The target is Multimerin-2 from Mizuhopecten yessoensis, possibly a single domain of the protein.

Target sequence: MNNGHDYHPSTGEFTCDVAGMYLFTLSANVSPGHEMLFCMKYNGHHWRYMAASGSGSHHQTASVSALYRMKHGDIMTVELTRNTDNTMATTTFEGVLLY

Starting nanobody, numbered sequentially along the chain: DVQLVESGGGLVQAGGSLRVSCAASGRTSLIAVMGWFRQAPGKEREFVAAILWPDGNTYYADSVKGRFTISRDSAKNTVYLQMNSLKPEDTAVYYCAAAFNFDTDYAGEPGQYSYWGQGTQVTVSS

A model of the two together, with the target as the first chain:
Amino acid sequence: MNNGHDYHPSTGEFTCDVAGMYLFTLSANVSPGHEMLFCMKYNGHHWRYMAASGSGSHHQTASVSALYRMKHGDIMTVELTRNTDNTMATTTFEGVLLY
Amino acid sequence: DVQLVESGGGLVQAGGSLRVSCAASGRTSLIAVMGWFRQAPGKEREFVAAILWPDGNTYYADSVKGRFTISRDSAKNTVYLQMNSLKPEDTAVYYCAAAFNFDTDYAGEPGQYSYWGQGTQVTVSS
């Protein structure tokens, strides 16, 4: 889980031990004037995109939660997929087994 | 916001080819995906093809696989649909669509797309 840093390219990696249905949550707080496109990747495949923007005069938070069935050894990662100044966001990434 | 403008529609004989294009303008830096849907008279809008903007991965409806190719020009913020081996059942209004937030498992769902063009008519005569 990547918490509390100045923004950076997310490098969070989740490796599944217990197979099951997982809830993944990705959040980003982005500084004014910056735009970022994040993607959760399942075993290297682009799965879920989240746009995050701090346009105007405000920090803004974007978040996405999505369910994915994971098998033992599956990997979920987060990628910053657009070229922008990545030091202008704070991100968190978590996965929780539901069943 | 994003504005999408389609062009290149027209009349073509069965077996022929046509390329439609869609230019995006406005807030294009956050586009994750662009794609094409089509709607024939009296039918529901159906998915045709989509391309992920960052990596270029493509998705196709089964009915067009092997005949249609989606591609992009990132510098022009433009997506293309090359349609070969056209059949009368390909006759429809073709709509360009785009999204910032996108789940690739549901690429064929119109609800995944937030921005839509006005459509361009493609007519395939037998």
């Amino acid at each position: 889980m990547n918490n509390g840093h100045d923004y950076h390219p997310s490098t969070g990696e989740f490796t599944c031990d217990v197979a099951g249905m997982y809830l993944f949550t990705l959040s980003a707080n982005v500084s004014p004037g910056h735009e970022m496109l994040f993607c959760m990747k399942y075993n290297g495949h682009h799965w879920r995109y989240m746009a995050a923007s701090g346009s105007g005069s405000h920090h803004q938070t974007a978040s996405v939660s999505a369910l994915y069935r994971m098998k033992h050894g599956d990997i979920m990662t987060v990628e910053l997929t657009r070229n922008t100044d990545n030091t202008m966001a704070t991100t968190t990434f978590e996965g929780v087994l539901l069943y | 916001d994003v504005q999408l403008v389609e062009s290149g529609g027209g009349l073509v004989q069965a077996g022929g080819s046509l390329r439609v294009s869609c230019a995006a303008s406005g807030r294009t830096s956050l586009i994750a995906v662009m794609g094409w849907f089509r709607q024939a008279p009296g039918k529901e809008r159906e998915f045709v093809a989509a391309i992920l903007w960052p990596d270029g991965n493509t998705y196709y409806a089964d009915s067009v696989k092997g005949r249609f190719t989606i591609s992009r020009d990132s510098a022009k913020n433009t997506v293309y649909l090359q349609m070969n081996s056209l059949k009368p059942e390909d006759t429809a209004v073709y709509y360009c669509a785009a999204a910032f937030n996108f789940d690739t498992d549901y690429a064929g769902e119109p609800g995944q797309y937030s921005y839509w063009g006005q459509g361009t008519q493609v007519t395939v005569s037998s």

All structures and effects on binding described here come from computer models, and none has been tested by experiment.

What happens when the binder's threonine 104, in CDR3, is changed to valine? Predicted binding is essentially unchanged, so the starting design remains the running best. Thr104 hydrogen-bonds to the backbone of target His46 and Trp47. Valine has a similar shape but no hydroxyl, and it rests against both residues while keeping the backbone-to-backbone bond with Trp47. Binder Thr28 also gains a backbone bond to target Arg82. The hydroxyl appears dispensable.

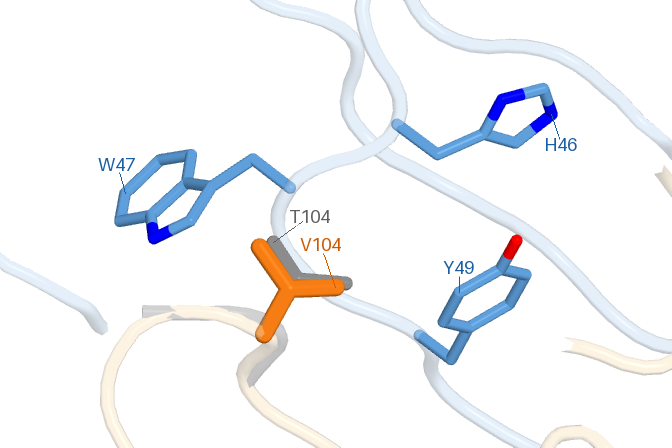
Threonine 104 to valine beside target His46, Trp47 and Tyr49, with the old side chain gray, the new one orange and the target's residues blue. These views use one predicted model apiece and draw its polar contacts as dashes; only those that persist from model to model count as bonds in the text.

How does the binder fare with threonine 28 to glycine, in CDR1, plus threonine 104 to isoleucine? It ranks far lower, with no reliable placement on the target, and both mutations are dropped. Thr28 only grazes target Arg82, but glycine could loosen its loop. Isoleucine is larger than the tolerated valine and could crowd target His46 and Trp47. The trial does not separate these possibilities.

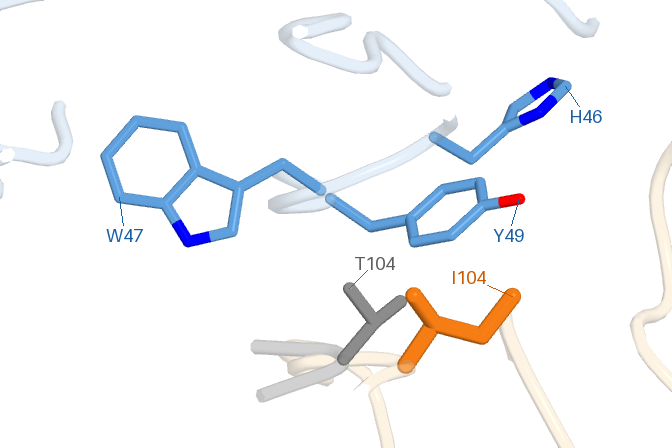
Threonine 104 to isoleucine, shown with target His46, Trp47 and Tyr49.

What comes of pairing arginine 27 to lysine, in CDR1, with aspartate 103 to alanine, in CDR3? The design ranks about level with the running best, which stays. Lysine keeps the positive charge, the salt bridge to target Glu35 and the hydrogen bond to target Ser53. Ala103 still touches target Arg48 but loses the aspartate's salt bridge to it and its hydrogen bond to target Trp47, suggesting that these polar contacts add little.

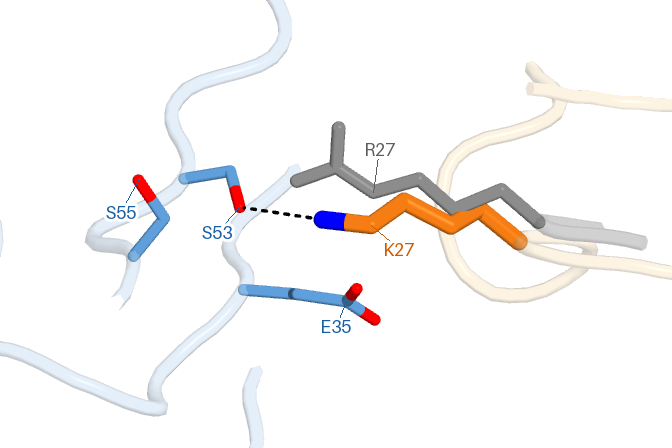
Arginine 27 to lysine near target Glu35, Ser53 and Ser55.

Does changing leucine 52 to asparagine, in CDR2, make a difference? Predicted affinity holds roughly steady, and the mutation is not kept. Leu52 lies against the ring of target Tyr49, whereas the polar asparagine hardly reaches it. This hydrophobic contact therefore seems to be a minor one.

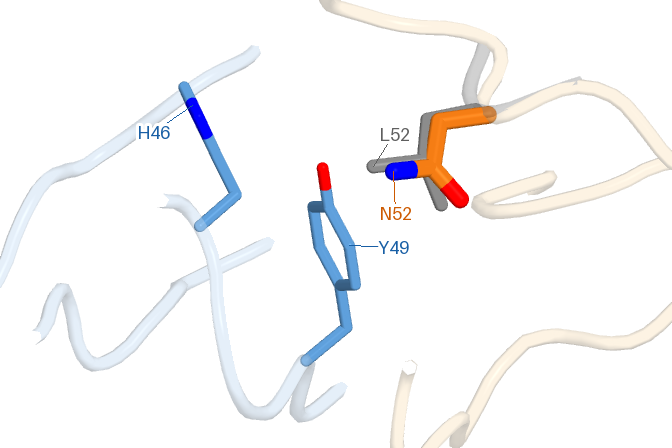
Leucine 52 to asparagine, with target His46 and Tyr49.

What about arginine 27 to glutamate together with phenylalanine 102 to leucine, in CDR3? Predicted affinity falls sharply, the model cannot settle on a bound arrangement, and the pair is discarded. Glutamate puts a negative charge where arginine pairs with the negative target Glu35. Leucine removes the aromatic ring that lies against target Tyr49. Repulsion, poorer packing or both could be responsible.

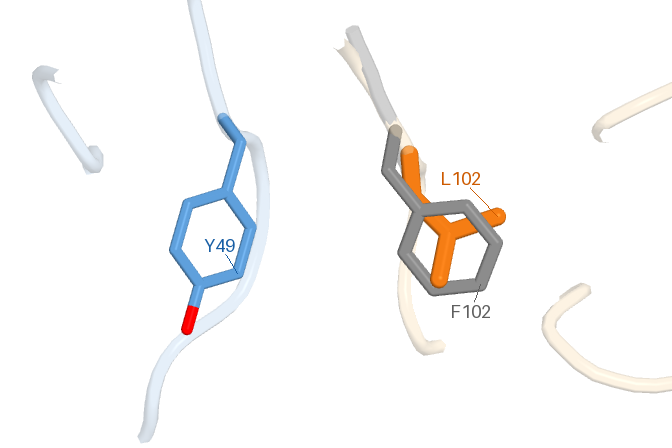
Phenylalanine 102 to leucine next to target Tyr49.

How does phenylalanine 102 to tyrosine compare on its own? Predicted binding is about the same, leaving the running best in place. Like phenylalanine, Tyr102 sits against target Tyr49 and shares a backbone-to-backbone hydrogen bond with it. The added hydroxyl seems to fit without finding a useful partner.

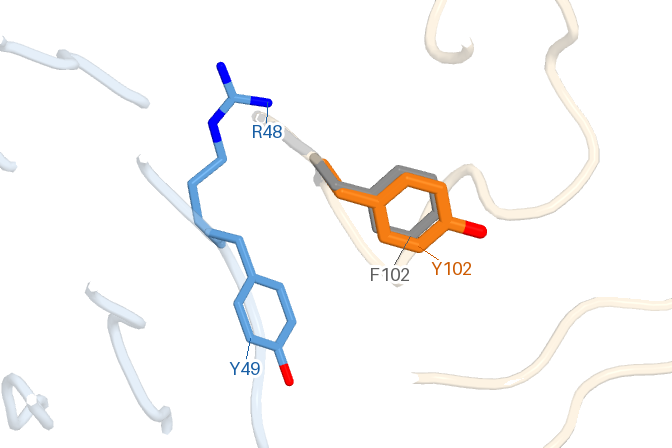
Phenylalanine 102 to tyrosine, shown with target Arg48 and Tyr49.

And what does phenylalanine 102 to tryptophan do? This variant is predicted to bind much worse, has no dependable pose and is set aside. Since phenylalanine and tyrosine both fit, the likely problem is the bulk of tryptophan's fused rings, which may prevent the close approach needed for the backbone bond with target Tyr49.

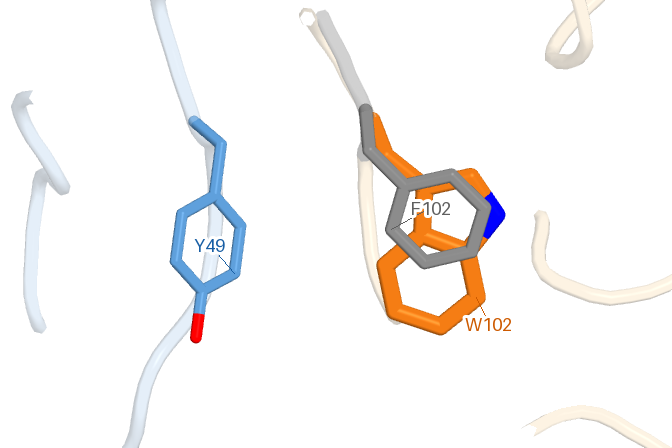
Phenylalanine 102 to tryptophan beside target Tyr49.

What is the effect of asparagine 101 to glycine, in CDR3? Predicted binding is reduced and the pose becomes uncertain, so asparagine stays. Asn101 hydrogen-bonds to the backbone of target Ala51. Glycine has no side chain to make that bond and adds flexibility beside binder Phe102, either of which may unsettle the loop's hold on the target strand.

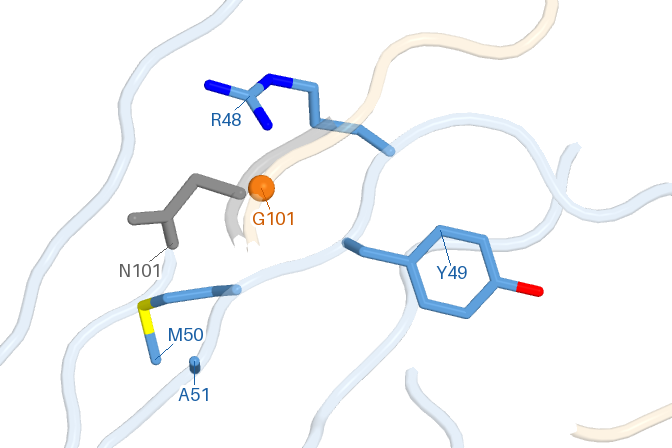
Asparagine 101 to glycine along target Arg48, Tyr49, Met50 and Ala51.

Where does aspartate 103 to glutamine rank? It ranks alongside the running best and is not adopted. The neutral glutamine leans on target Trp47 and Arg48, without the aspartate's hydrogen bond to the former or salt bridge to the latter. As in the alanine variant, a negative charge here appears optional.

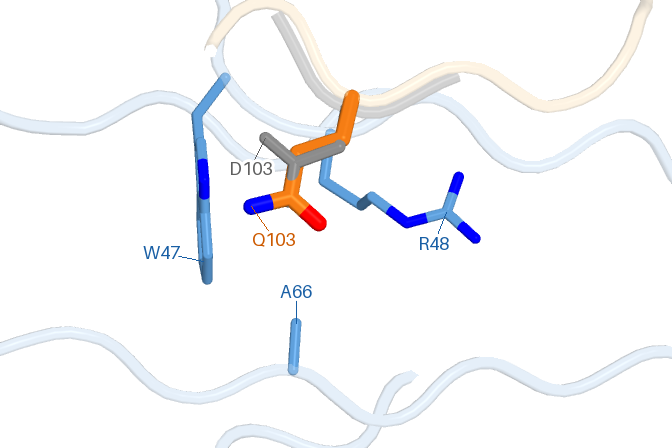
Aspartate 103 to glutamine, with target Trp47, Arg48 and Ala66.

What follows from phenylalanine 100 to leucine combined with asparagine 101 to tyrosine, both in CDR3? Predicted affinity falls steeply, no convincing complex emerges, and neither mutation is kept. Phe100 rests against target Ala51, while Asn101 bonds to that residue's backbone. A bulky tyrosine is unlikely to reproduce that bond, which would agree with the glycine result, although the leucine may also contribute.

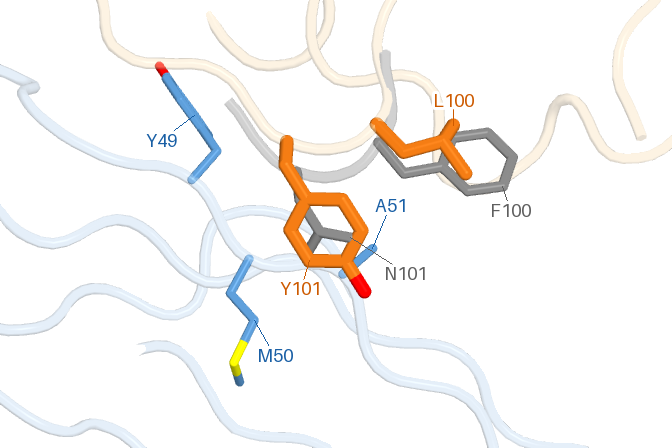
Asparagine 101 to tyrosine and phenylalanine 100 to leucine near target Tyr49, Met50 and Ala51.

How does the design respond to isoleucine 31 to threonine, in CDR1? Predicted binding is effectively unchanged, and the starting design is still the running best. Both residues make a backbone hydrogen bond to target Arg82, and binder Thr28 gains one as well. A contact through the backbone plausibly explains why a smaller, more polar side chain matters so little.

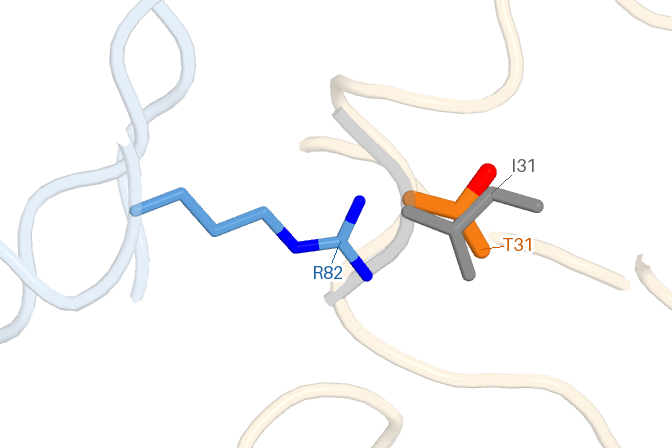
Isoleucine 31 to threonine beside target Arg82.

What happens with aspartate 55 to proline, in CDR2? Predicted affinity rises substantially, and this design becomes the running best. Proline gives up the aspartate's hydrogen bond to target His46 but stays in contact with it. Next door, binder Pro54 trades its packing against target Tyr49 for a backbone hydrogen bond to it, and now touches target Arg82. The gain may come from removing a poorly placed negative charge, from reshaping the loop, or from both.

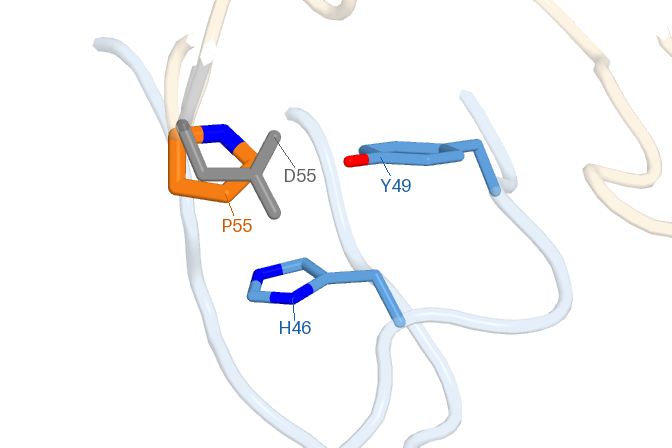
Aspartate 55 to proline, shown with target His46 and Tyr49.

With Pro55 in place, what is the result of alanine 32 to tyrosine, in CDR1, and proline 54 to phenylalanine, in CDR2? The variant ranks much lower and cannot be placed with confidence, so both mutations are dropped. Ala32 nestles against target Leu37 and Tyr49, and Pro54 against target Leu37, Thr81 and Arg82. Large rings probably overfill this snug region, and losing proline may also alter the loop. Neither mutation can be singled out.

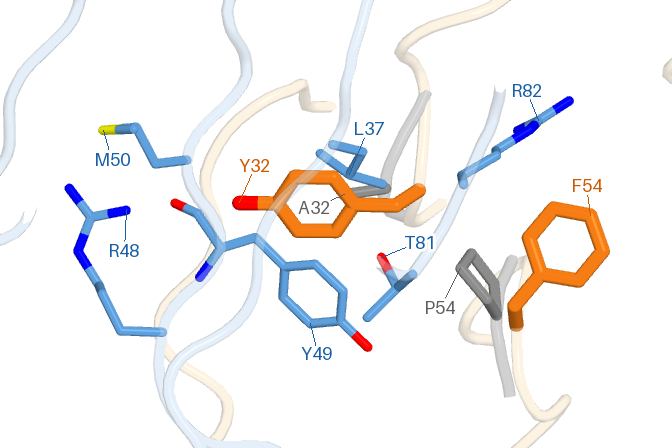
Proline 54 to phenylalanine and alanine 32 to tyrosine, laid onto the earlier design's pose, with target Leu37, Tyr49, Thr81 and Arg82 among the residues drawn.

How about alanine 32 to serine along with aspartate 103 to glycine? The ranking barely moves, and the running best stands. Serine is small enough to keep alanine's contacts with target Leu37 and Tyr49. Gly103 loses the hydrogen bond to target Trp47 and only brushes target Arg48, but binder Asp105 forms a salt bridge with Arg48 and binder Tyr106 settles against it, perhaps compensating. At target Arg82, binder Trp53 gains a backbone bond while Pro54 loses contact.

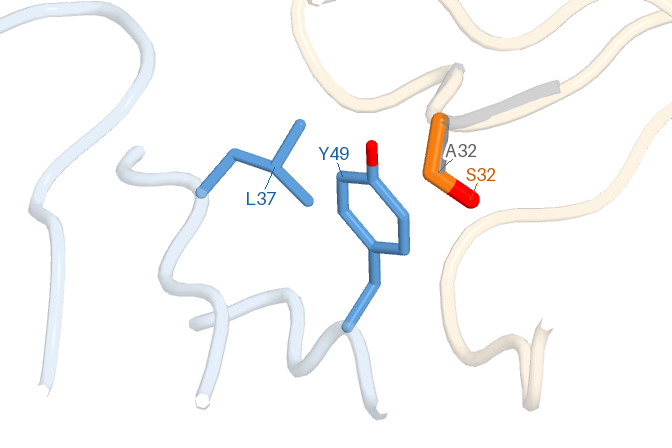
Alanine 32 to serine against target Leu37 and Tyr49.

What do phenylalanine 100 to lysine and glutamine 112 to tryptophan, both in CDR3, do together? Predicted binding is improved, and both are carried into a new running best. Gln112 has no consistent target contact, whereas Trp112 lies against target Arg48, a good match of aromatic ring and positive charge. Lys100 replaces phenylalanine's packing against target Ala51 with glancing contacts to Leu37, Tyr49 and Ala51. Binder Leu30 now reaches target Leu37, while binder Arg27 loses its bond to target Ser53 and binder Pro54 its contact with target Arg82. Tryptophan is a plausible source of the gain, but it is not tested alone.

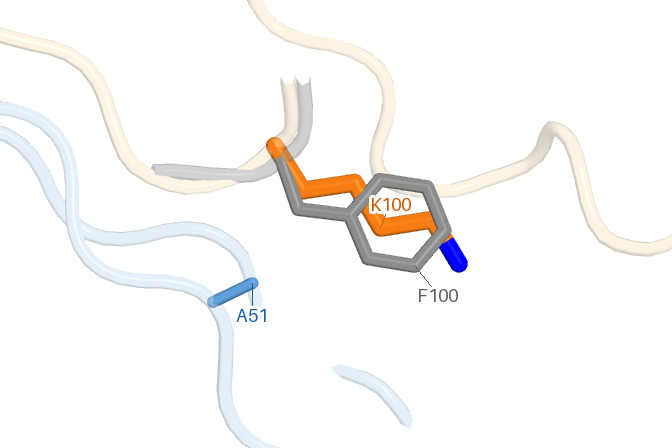
Phenylalanine 100 to lysine near target Ala51.

What is the outcome of serine 29 to phenylalanine, in CDR1, with proline 55 to histidine? The design is predicted to bind better and takes over as the running best. Phe29 loses serine's hydrogen bond to target Glu35 but keeps the backbone bond to target Arg82, and spreads across Glu35, Arg82, Asn83 and Thr84. Where Pro55 simply touches target His46, His55 lies against His46 and Tyr49 and hydrogen-bonds to both and to target Glu79, though binder Pro54 loses its backbone bond to Tyr49. The nearby Glu79 may explain why the original aspartate is less favored. Either mutation, or both, could supply the gain.

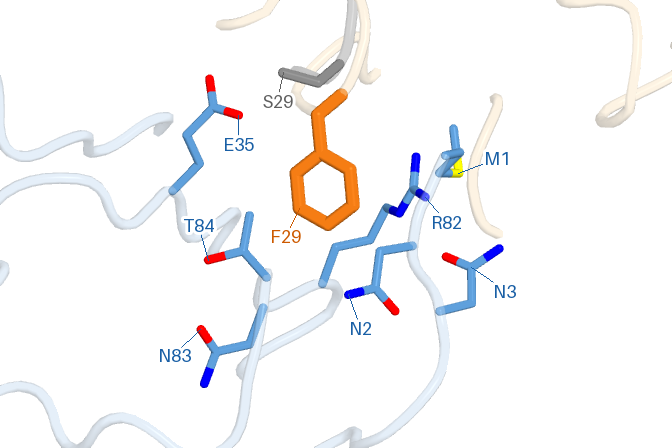
Serine 29 to phenylalanine, with target Glu35, Arg82, Asn83 and Thr84 among the residues drawn.

On this background, how do isoleucine 31 to leucine and threonine 104 to valine fare? Predicted affinity stays about where it is, and neither is adopted. Residue 31 now only skims target Leu37, with either side chain. Val104 again loses the hydroxyl's bonds but keeps the backbone bond with target Trp47, resting against target His46, Trp47 and Tyr49. Binder Leu52 also gains contact with His46, to no evident benefit.

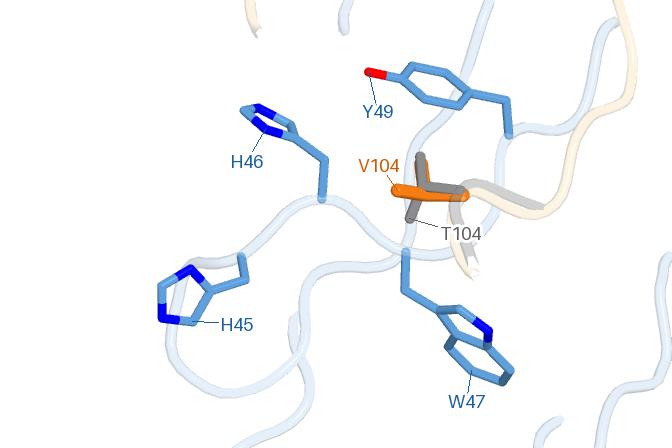
Threonine 104 to valine alongside target His45, His46, Trp47 and Tyr49.

The best design overall carries serine 29 to phenylalanine, aspartate 55 to histidine (by way of proline), phenylalanine 100 to lysine and glutamine 112 to tryptophan. It ranks far higher than the starting design, and its interface is predicted with confidence.

Final sequence: DVQLVESGGGLVQAGGSLRVSCAASGRTFLIAVMGWFRQAPGKEREFVAAILWPHGNTYYADSVKGRFTISRDSAKNTVYLQMNSLKPEDTAVYYCAAAKNFDTDYAGEPGWYSYWGQGTQVTVSS

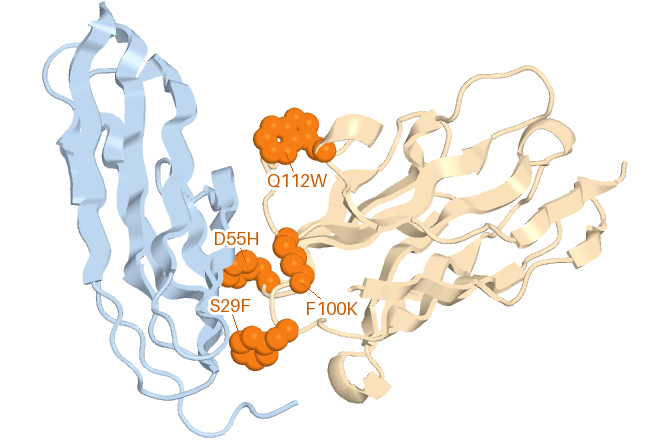
The whole final complex, with the target pale blue, the binder pale orange and the side chains that differ from the start as orange spheres.

For this target, the predictions favor a CDR3 that runs along the strand from His46 to Ala51, with binder residues 102 and 104 bonding backbone to backbone with target Tyr49 and Trp47. They favor asparagine at binder position 101, phenylalanine or tyrosine at 102, and threonine or valine at 104. Around this core, the best design presents Phe29 to target Glu35 and Arg82 through Thr84, Leu30 to the patch around target Met36 and Leu37, His55 to target His46, Tyr49 and Glu79, and Trp112 to target Arg48. The support for Phe29, His55 and Trp112 comes from paired mutations.

The predictions also favor keeping arginine or lysine at binder position 27 opposite target Glu35, alanine or serine at 32, and proline at 54, while 31, 52 and 103 tolerate the substitutions tried. They argue against glycine at 101, tryptophan at 102 and aspartate at 55. With less certainty, because each appears only in a pair, they also argue against glutamate at 27, glycine at 28, large rings at 32, 54 or 101, leucine at 100 or 102, and isoleucine at 104.